User: A phenylalanine in a loop of a bacterial DUF4258 domain-containing protein is ringed by side chains from my nanobody. How do the two proteins fit together?

Target: MVVRFHPHAREKMAERGATEDEVSASVKQGERFPARFGRSGFRRNFPFDREWRGKHYKSKQVETYAVREGDEWLVITVITRYF

Starting binder: QVQLVESGGGSVQAGGSLRLSCAASGNIYLIEAMGWFRQAPGKEREGVAALDDLSGSTYYADSVKGRFTVSLDNAKNTVYLQMNSLKPEDTALYYCAAGLNLLRGGGLKVEQFSYWGQGTQVTVSA

Modelled complex:
């Protein structure tokens, strides 16, 4: 399964702290759920145990929103949650 | 490009209800937020209600809390504004808006939205 990244997604990944490996893993191995506006959602938690913007968190959740293009997924955006 | 088309406006007596619809088309997969704004003659456009599509957060102007509800029909790519207990001061041209970012710091500021509909008139008589 090929995972590609829309430029919008790369901007949000940098802003919200999601790596390509985390996003790809969420699509390949995460919980899939229906999303709005023609997208599919993928959710996965990752060990984090470090600082994000000055505060320490044990875990990070990555939610990835993508559209299907043939046999590929084009990632449109991501949300991250730290806890 | 995102296109937004509002409908459902009209005239109603005070205490009545209306439901506005906003159908989205085009590159809708880029949308992260939807909002409703209104503008009465001689006034600035003001935020009424907004929905952050990704986080699920909703935002309402104080003047409409408890009376208005924003929601989304995913199958139709349509955002609704259910307006109950309408008052004459709710009379305005209502605009649908779409934004490409999460609604940080509240969701009712014009600069948070990139695409706008042409508006639908709501008139509430005493």
């Amino acid at each position: 399964m090929v995972v590609r990244f829309h430029p919008h997604a790369r901007e949000k990944m940098a802003e919200r702290g999601a790596t390509e490996d985390e996003v790809s893993a969420s699509v390949k191995q995460g919980e899939r759920f229906p999303a709005r506006f023609g997208r599919s959602g993928f959710r996965r938690n990752f060990p984090f145990d470090r600082e994000w913007r000055g505060k320490h968190y044990k875990s990070k959740q990555v939610e990835t929103y993508a559209v299907r293009e043939g046999d590929e997924w084009l990632v449109i955006t991501v949300i991250t949650r730290y806890f | 490009q995102v296109q937004l088309v509002e409908s459902g406006g009209g005239s109603v007596q005070a205490g009545g209800s209306l439901r506005l619809s906003c159908a989205a088309s085009g590159n809708i997969y880029l949308i992260e937020a939807m909002g409703w704004f209104r503008q009465a003659p001689g006034k600035e456009r003001e935020g009424v209600a907004a929905l952050d599509d990704l986080s699920g957060s909703t935002y309402y102007a104080d003047s409409v809390k408890g009376r208005f509800t924003v929601s989304l029909d995913n199958a139709k790519n349509t955002v609704y504004l259910q307006m109950n207990s309408l008052k004459p001061e709710d009379t305005a041209l209502y605009y649908c808006a779409a934004g490409l970012n999460l609604l940080r710091g509240g969701g009712l500021k014009v600069e948070q939205f990139s695409y706008w509909g042409q508006g639908t008139q709501v008139t509430v008589s005493a």

Advisor: Both the structures and the binding effects here are computed rather than measured, and they may be mistaken. Numbering runs sequentially along each chain, without an antibody scheme.

That phenylalanine is target F37, surrounded by binder I28, I31 and M34 from CDR1, D53 from CDR2, and framework L72 and N77. Binder E32 meets target H8, R16 and T77, while binder L54 rests on target Y65 and I79. Each mutant is built from and compared with the template, meaning the best design so far.

User: Is the binder worse after R to P at position 104?

Advisor: No, it is predicted to bind about the same. Neither arginine nor proline makes lasting contact with the target from this CDR3 position, which may be why losing the charge matters little. The starting design remains the template.

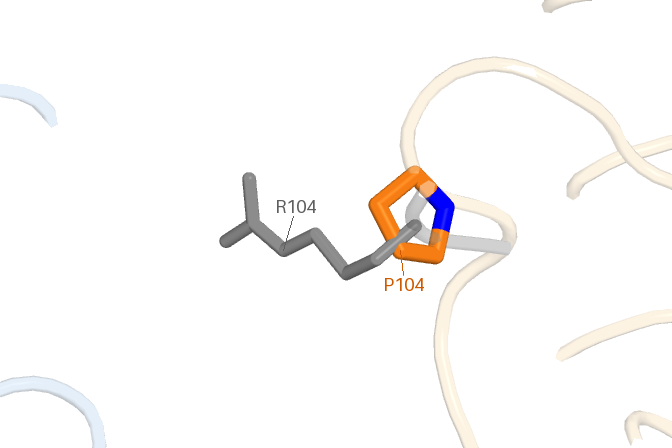
R to P at position 104, old side chain gray and new orange, with no target residue (otherwise blue) near enough to draw. These views use one predicted model apiece and draw its polar contacts as dashes; the discussion ignores those that don't recur across predictions.

User: Do L to W at position 30, D to N at 53 and L to V at 54 make a weaker binder?

Advisor: Yes, a far weaker one in the predictions. In the template, binder L30 lies against target H8, binder D53 forms salt bridges with target R36 and R39, and binder L54 covers target Y65 and I79. The mutant cannot be placed reliably, so its contacts are unknown and no single mutation takes the blame.

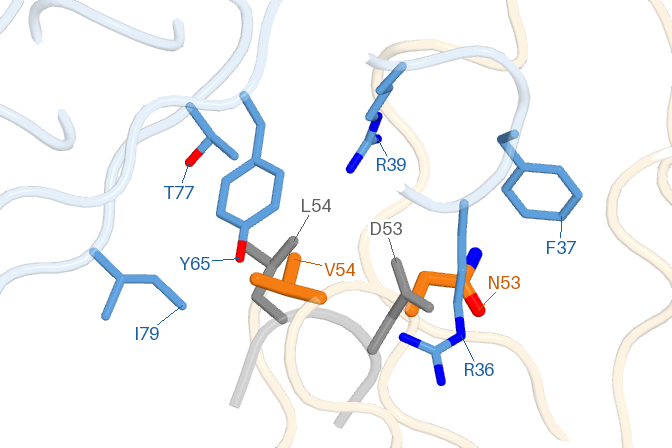
L to V at position 54 and D to N at 53, with target R36, R39, Y65 and I79.

User: Could I to D at position 31, L to W at 54 and L to H at 100 boost binding?

Advisor: No, predicted binding falls sharply, and no dependable pose emerges. Aspartate puts a charge where binder I31 meets the ring of target F37, and tryptophan may crowd the space binder L54 fills. Binder L100, in CDR3, only grazes target H8 and K12. The three effects cannot be separated.

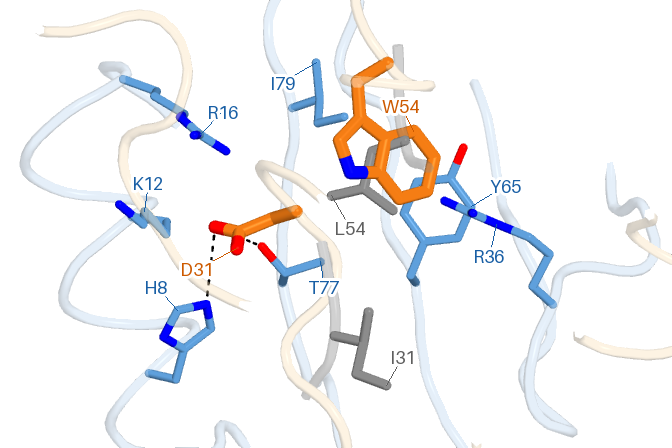
L to W at position 54 and I to D at 31, with target R36, Y65, T77 and I79.

User: Does D to A at position 53 give the target a stronger partner?

Advisor: Yes, a much stronger predicted partner. Aspartate has salt bridges to target R36 and R39 and a backbone hydrogen bond to R36. Alanine gives these up, stays against target F37 and makes a backbone hydrogen bond to target R39. Binder L54 gains a backbone bond to target R36, though binder Y29 stops packing against target R39.

A small side chain plausibly lets CDR2 settle against the target strand without the cost of stripping water from a charge. This mutant becomes the template.

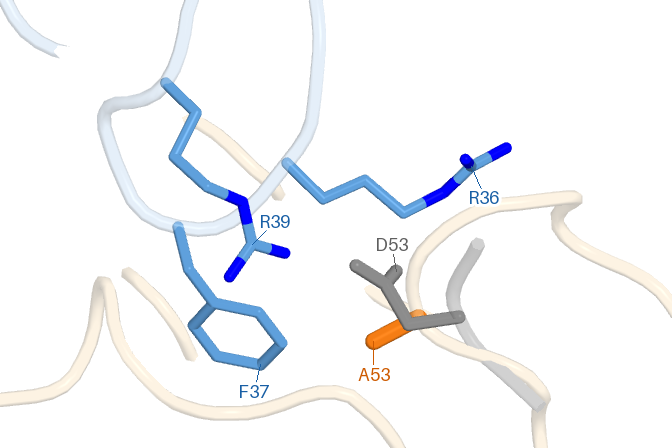
D to A at position 53, with target R36, F37 and R39.

User: Classify I to M at position 28, L to V at 30 and L to H at 100: enhancing, neutral or detrimental?

Advisor: Detrimental to predicted affinity. Methionine keeps isoleucine's contact with target F37, and histidine, like the leucine it replaces, hardly reaches target H8 and K12. The clearest difference is binder V30, which loses leucine's packing against target H8 and merely brushes its surroundings. Its shorter reach is a possible cause, though not an isolated one.

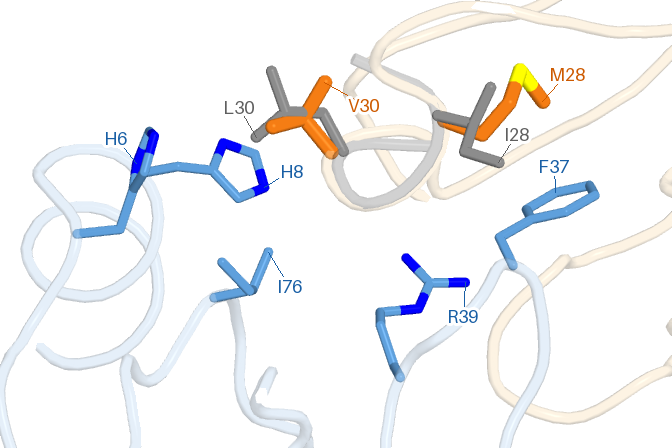
L to V at position 30 and I to M at 28, with target H6, H8, F37 and I76.

User: Is the binder worse than the template after L to S at position 30 alone?

Advisor: Yes, it is predicted to bind far worse. Leucine lies against the ring of target H8, whereas serine only skims target R39. This single mutation suggests that CDR1 needs enough nonpolar bulk here to cover the histidine.

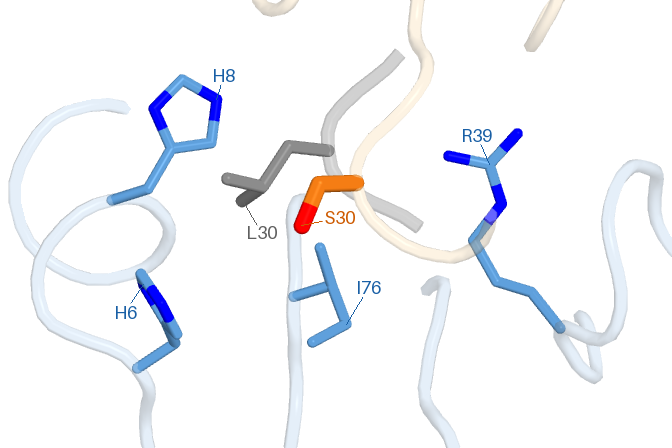
L to S at position 30, with target H6, H8, R39 and I76.

User: Do I to L at position 28, L to F at 30 and N to S at 101 weaken the binder?

Advisor: No, it is modelled as equivalent. Binder L28 still meets target F37, and binder F30 spreads beyond target H8 to H6 and I76. Meanwhile serine loses asparagine's hydrogen bond from CDR3 to target K12, and binder E32 no longer packs against target T77. Gains and losses may cancel, or each may be small. The template is unchanged.

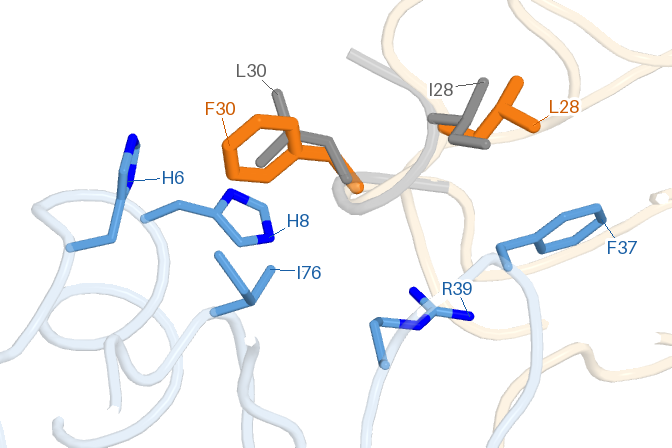
L to F at position 30 and I to L at 28, with target H6, H8, F37 and I76.

User: Could R to G at position 104 boost binding?

Advisor: No, binding is expected to stay level. In this template the arginine just brushes target E15, and glycine has no persistent contact, so there seems little to lose. The template keeps arginine.

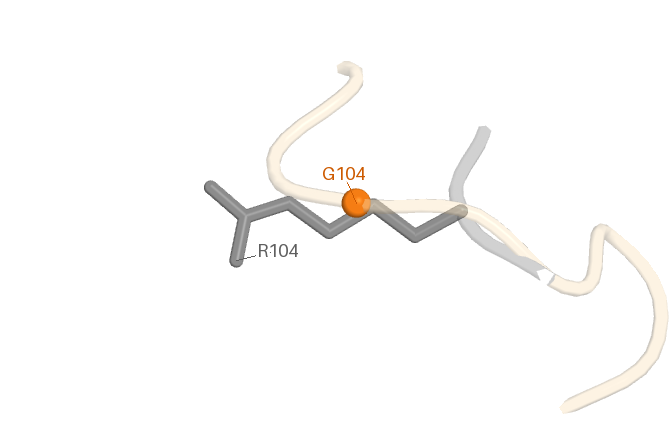
R to G at position 104, with the old binder overlaid on the new pose and no target residue near enough to draw.

User: Do Y to S at position 29, L to N at 30 and M to Y at 34 give the target a stronger partner?

Advisor: No, a far weaker one by prediction, with no trustworthy pose. All three CDR1 residues provide packing in the template: Y29 against target V67 and I76, L30 against target H8, and M34 against target F37. Serine and asparagine offer less nonpolar surface, and tyrosine may fit poorly beside the phenylalanine, but their shares are unknown.

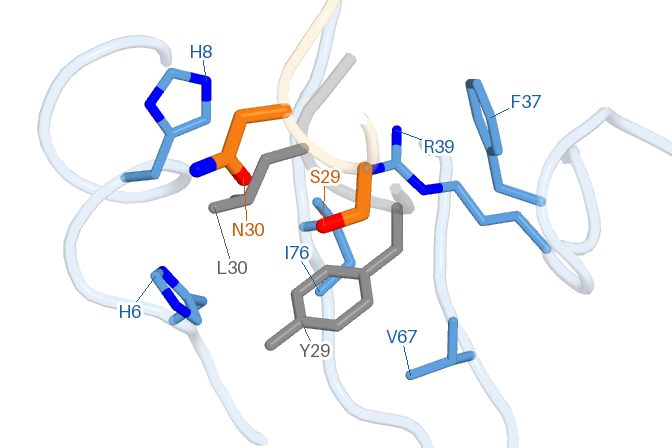
Y to S at position 29 and L to N at 30, with target H8, R39, V67 and I76.

User: Is E to T at position 32 enhancing, neutral or detrimental?

Advisor: Strongly detrimental to computed affinity. This CDR1 glutamate forms a salt bridge with target R16 and hydrogen bonds with target H8 and T77. Threonine, shorter and uncharged, retains only a faint touch on T77. A new backbone bond from binder L100 to target H8 does not make up for it. The site appears to want a carboxylate that reaches all three partners.

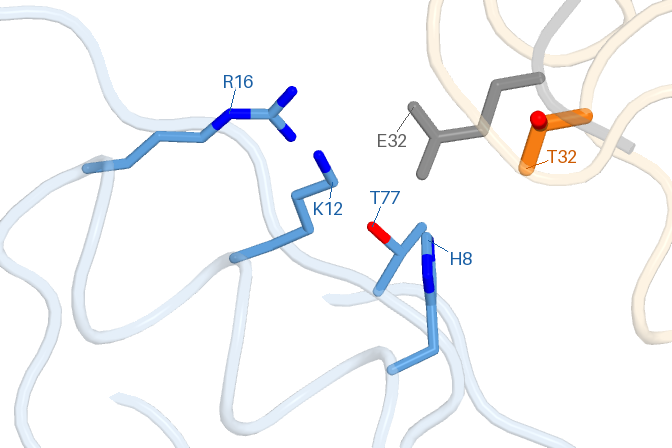
E to T at position 32, with target H8, K12, R16 and T77.

User: Is the binder worse after G to W at position 56?

Advisor: Yes, its predicted binding is worse. Glycine scarcely meets target R36, while tryptophan packs against it. However, the backbone hydrogen bond to that arginine shifts from binder L54 to binder D52. The large ring may rearrange CDR2 at a cost greater than the added contact repays.

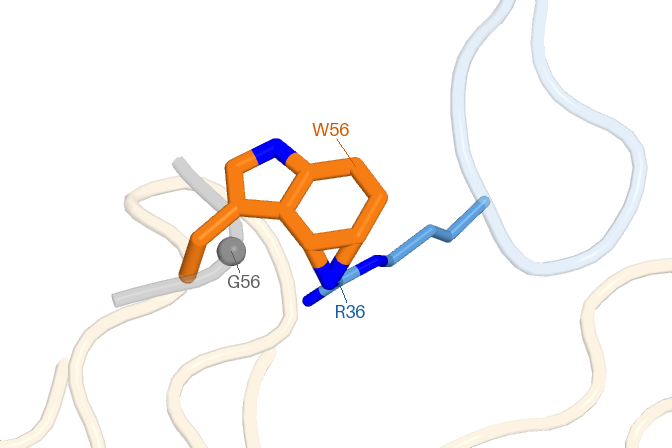
G to W at position 56, with target R36.

User: Do L to P at position 30, L to D at 54 and L to F at 100 make a weaker binder?

Advisor: Yes, predicted to be far weaker, and its placement is uncertain. Proline removes the leucine covering target H8 and constrains the backbone. Aspartate brings charge to where binder L54 lies on target Y65, T77 and I79. Either could hurt, and an effect of phenylalanine at the marginal binder position 100 cannot be excluded.

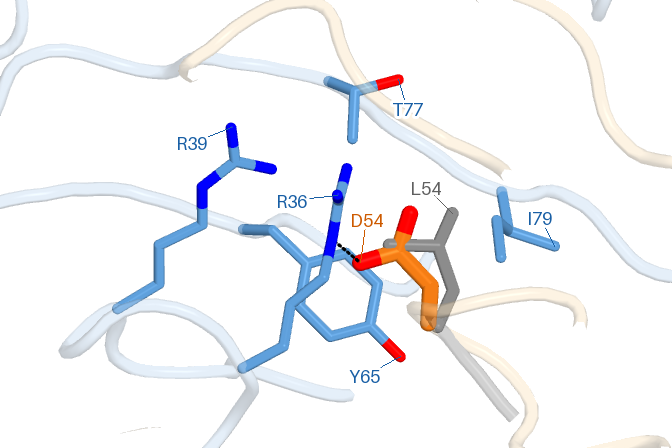
L to D at position 54, with target R36, Y65, T77 and I79.

User: Could I to L at position 28, E to D at 32 and S to F at 55 boost binding?

Advisor: No, modelled binding drops steeply, leaving no reliable pose. Binder L28, beside target F37, is tolerated in an earlier mutant, so suspicion falls on the others. Aspartate keeps the charge of binder E32 but may be too short to span target H8, R16 and T77. Phenylalanine also adds bulk to CDR2 where serine only grazes target R36.

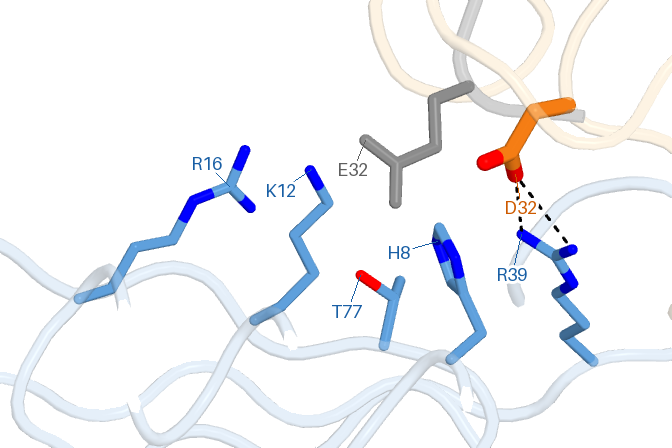
E to D at position 32, with target H8, R16 and T77.

User: Do I to L at position 28, S to T at 55 and L to I at 108 give the target a stronger partner?

Advisor: Yes, a stronger predicted partner. Binder L28 maintains the packing against target F37. Binder T55 lightly touches target I79 and R81 as well as R36, and CDR3 position 108 has no stable contact before or after. Binder L54 gains a backbone hydrogen bond to target Y65, hinting at a better seated CDR2, but the contacts do not reveal which mutation helps. All three join A53 in the template.

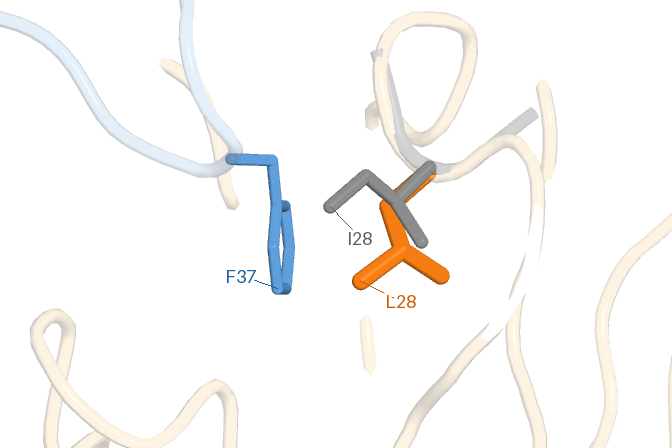
I to L at position 28, with target F37.

User: Classify S to I at position 57: enhancing, neutral or detrimental?

Advisor: Neutral, as predicted here. Neither side chain steadily engages the target from this part of CDR2, so the added nonpolar surface apparently has nothing to cover. The template keeps serine.

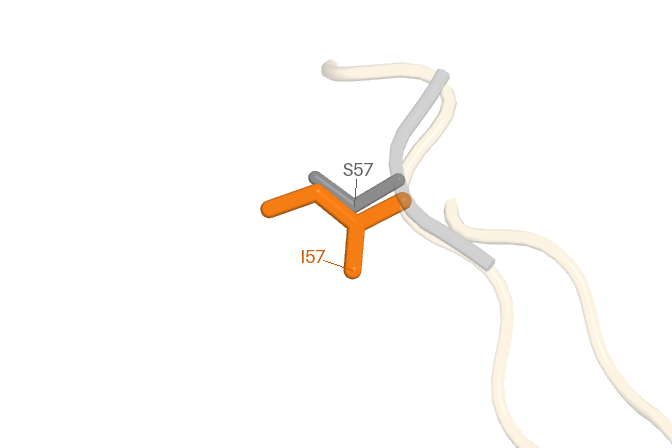
S to I at position 57, with no target residue near enough to draw.

User: Is the binder worse after I to L at position 31, L to R at 54 and L to F at 102?

Advisor: Yes, it is computed to bind far worse. Binder L31 preserves isoleucine's contacts with target F37 and R39. Binder R54 still lies across target Y65, T77 and I79, but loses the backbone bond to Y65 and brings a positive charge near target R16. In CDR3, binder F102 loses leucine's packing against that same arginine. Repulsion and lost packing may both contribute, despite a new backbone bond from binder T55 to target R36.

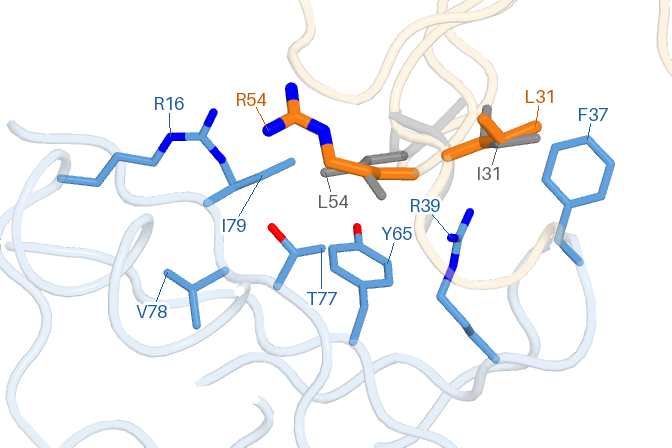
L to R at position 54 and I to L at 31, with target R16, F37, Y65 and I79.

User: Do L to D at position 30, I to L at 31 and N to Y at 101 weaken the binder?

Advisor: Yes, greatly, according to the prediction, which yields no settled pose. In the template, binder L30 covers target H6 and H8, binder I31 meets target F37, and binder N101 hydrogen bonds to target K12. Harm from a short, charged residue at 30 would agree with the serine result, but the other mutations may add to it.

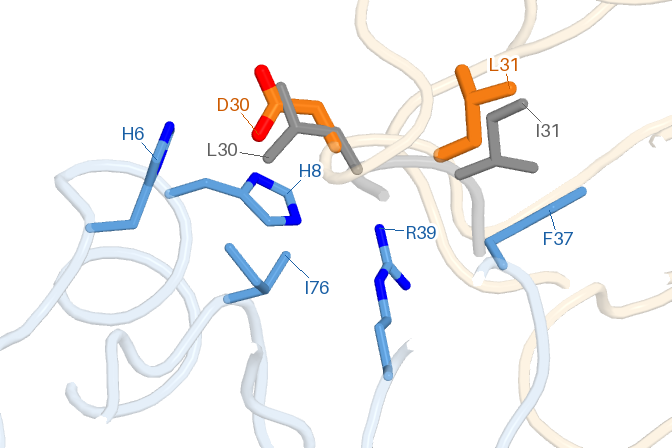
L to D at position 30 and I to L at 31, with target H6, H8, F37 and R39.

User: Which design comes out best, and what does this target want?

Advisor: The best design is: QVQLVESGGGSVQAGGSLRLSCAASGNLYLIEAMGWFRQAPGKEREGVAALDALTGSTYYADSVKGRFTVSLDNAKNTVYLQMNSLKPEDTALYYCAAGLNLLRGGGIKVEQFSYWGQGTQVTVSA

It carries I to L at position 28, D to A at 53, S to T at 55 and L to I at 108. It is predicted to bind far better than the start, with a confidently modelled interface.

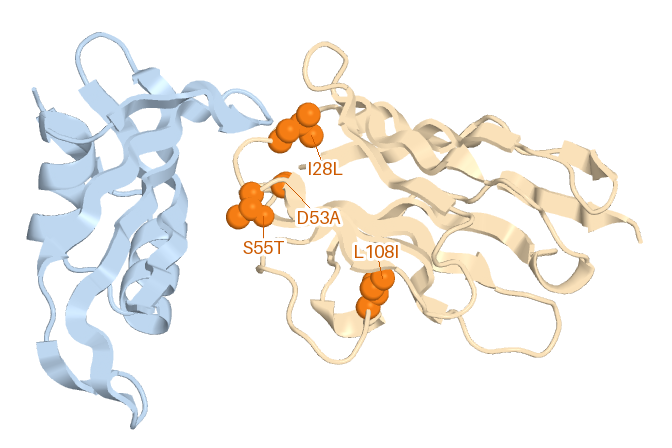
The final complex, target pale blue and binder pale orange, with side chains that differ from the start as orange spheres.

The predictions favor a largely nonpolar collar around target F37, formed by binder L28, I31, M34, A53 and L72, with N77 alongside. Backbone hydrogen bonds tie binder Y29, I31 and A53 to target R39, and binder L54 to target R36 and Y65. Small, neutral alanine at binder position 53 does much better than aspartate, despite the nearby target arginines.

They also favor glutamate at binder position 32 for target H8, R16 and T77, and leucine at binder position 30 for target H6 and H8, with phenylalanine a possible alternative. Leucine looks safest at binder position 54, although its replacements all come with other mutations. Binder N101 and L102 add contacts with target K12 and R16. Binder R104 forms a salt bridge with target E15 in the final model, yet is replaceable in earlier templates.

On the binder, the predictions argue against small polar residues at 30, a shortened side chain at 32, tryptophan at 56 and, less certainly, either charge at 54.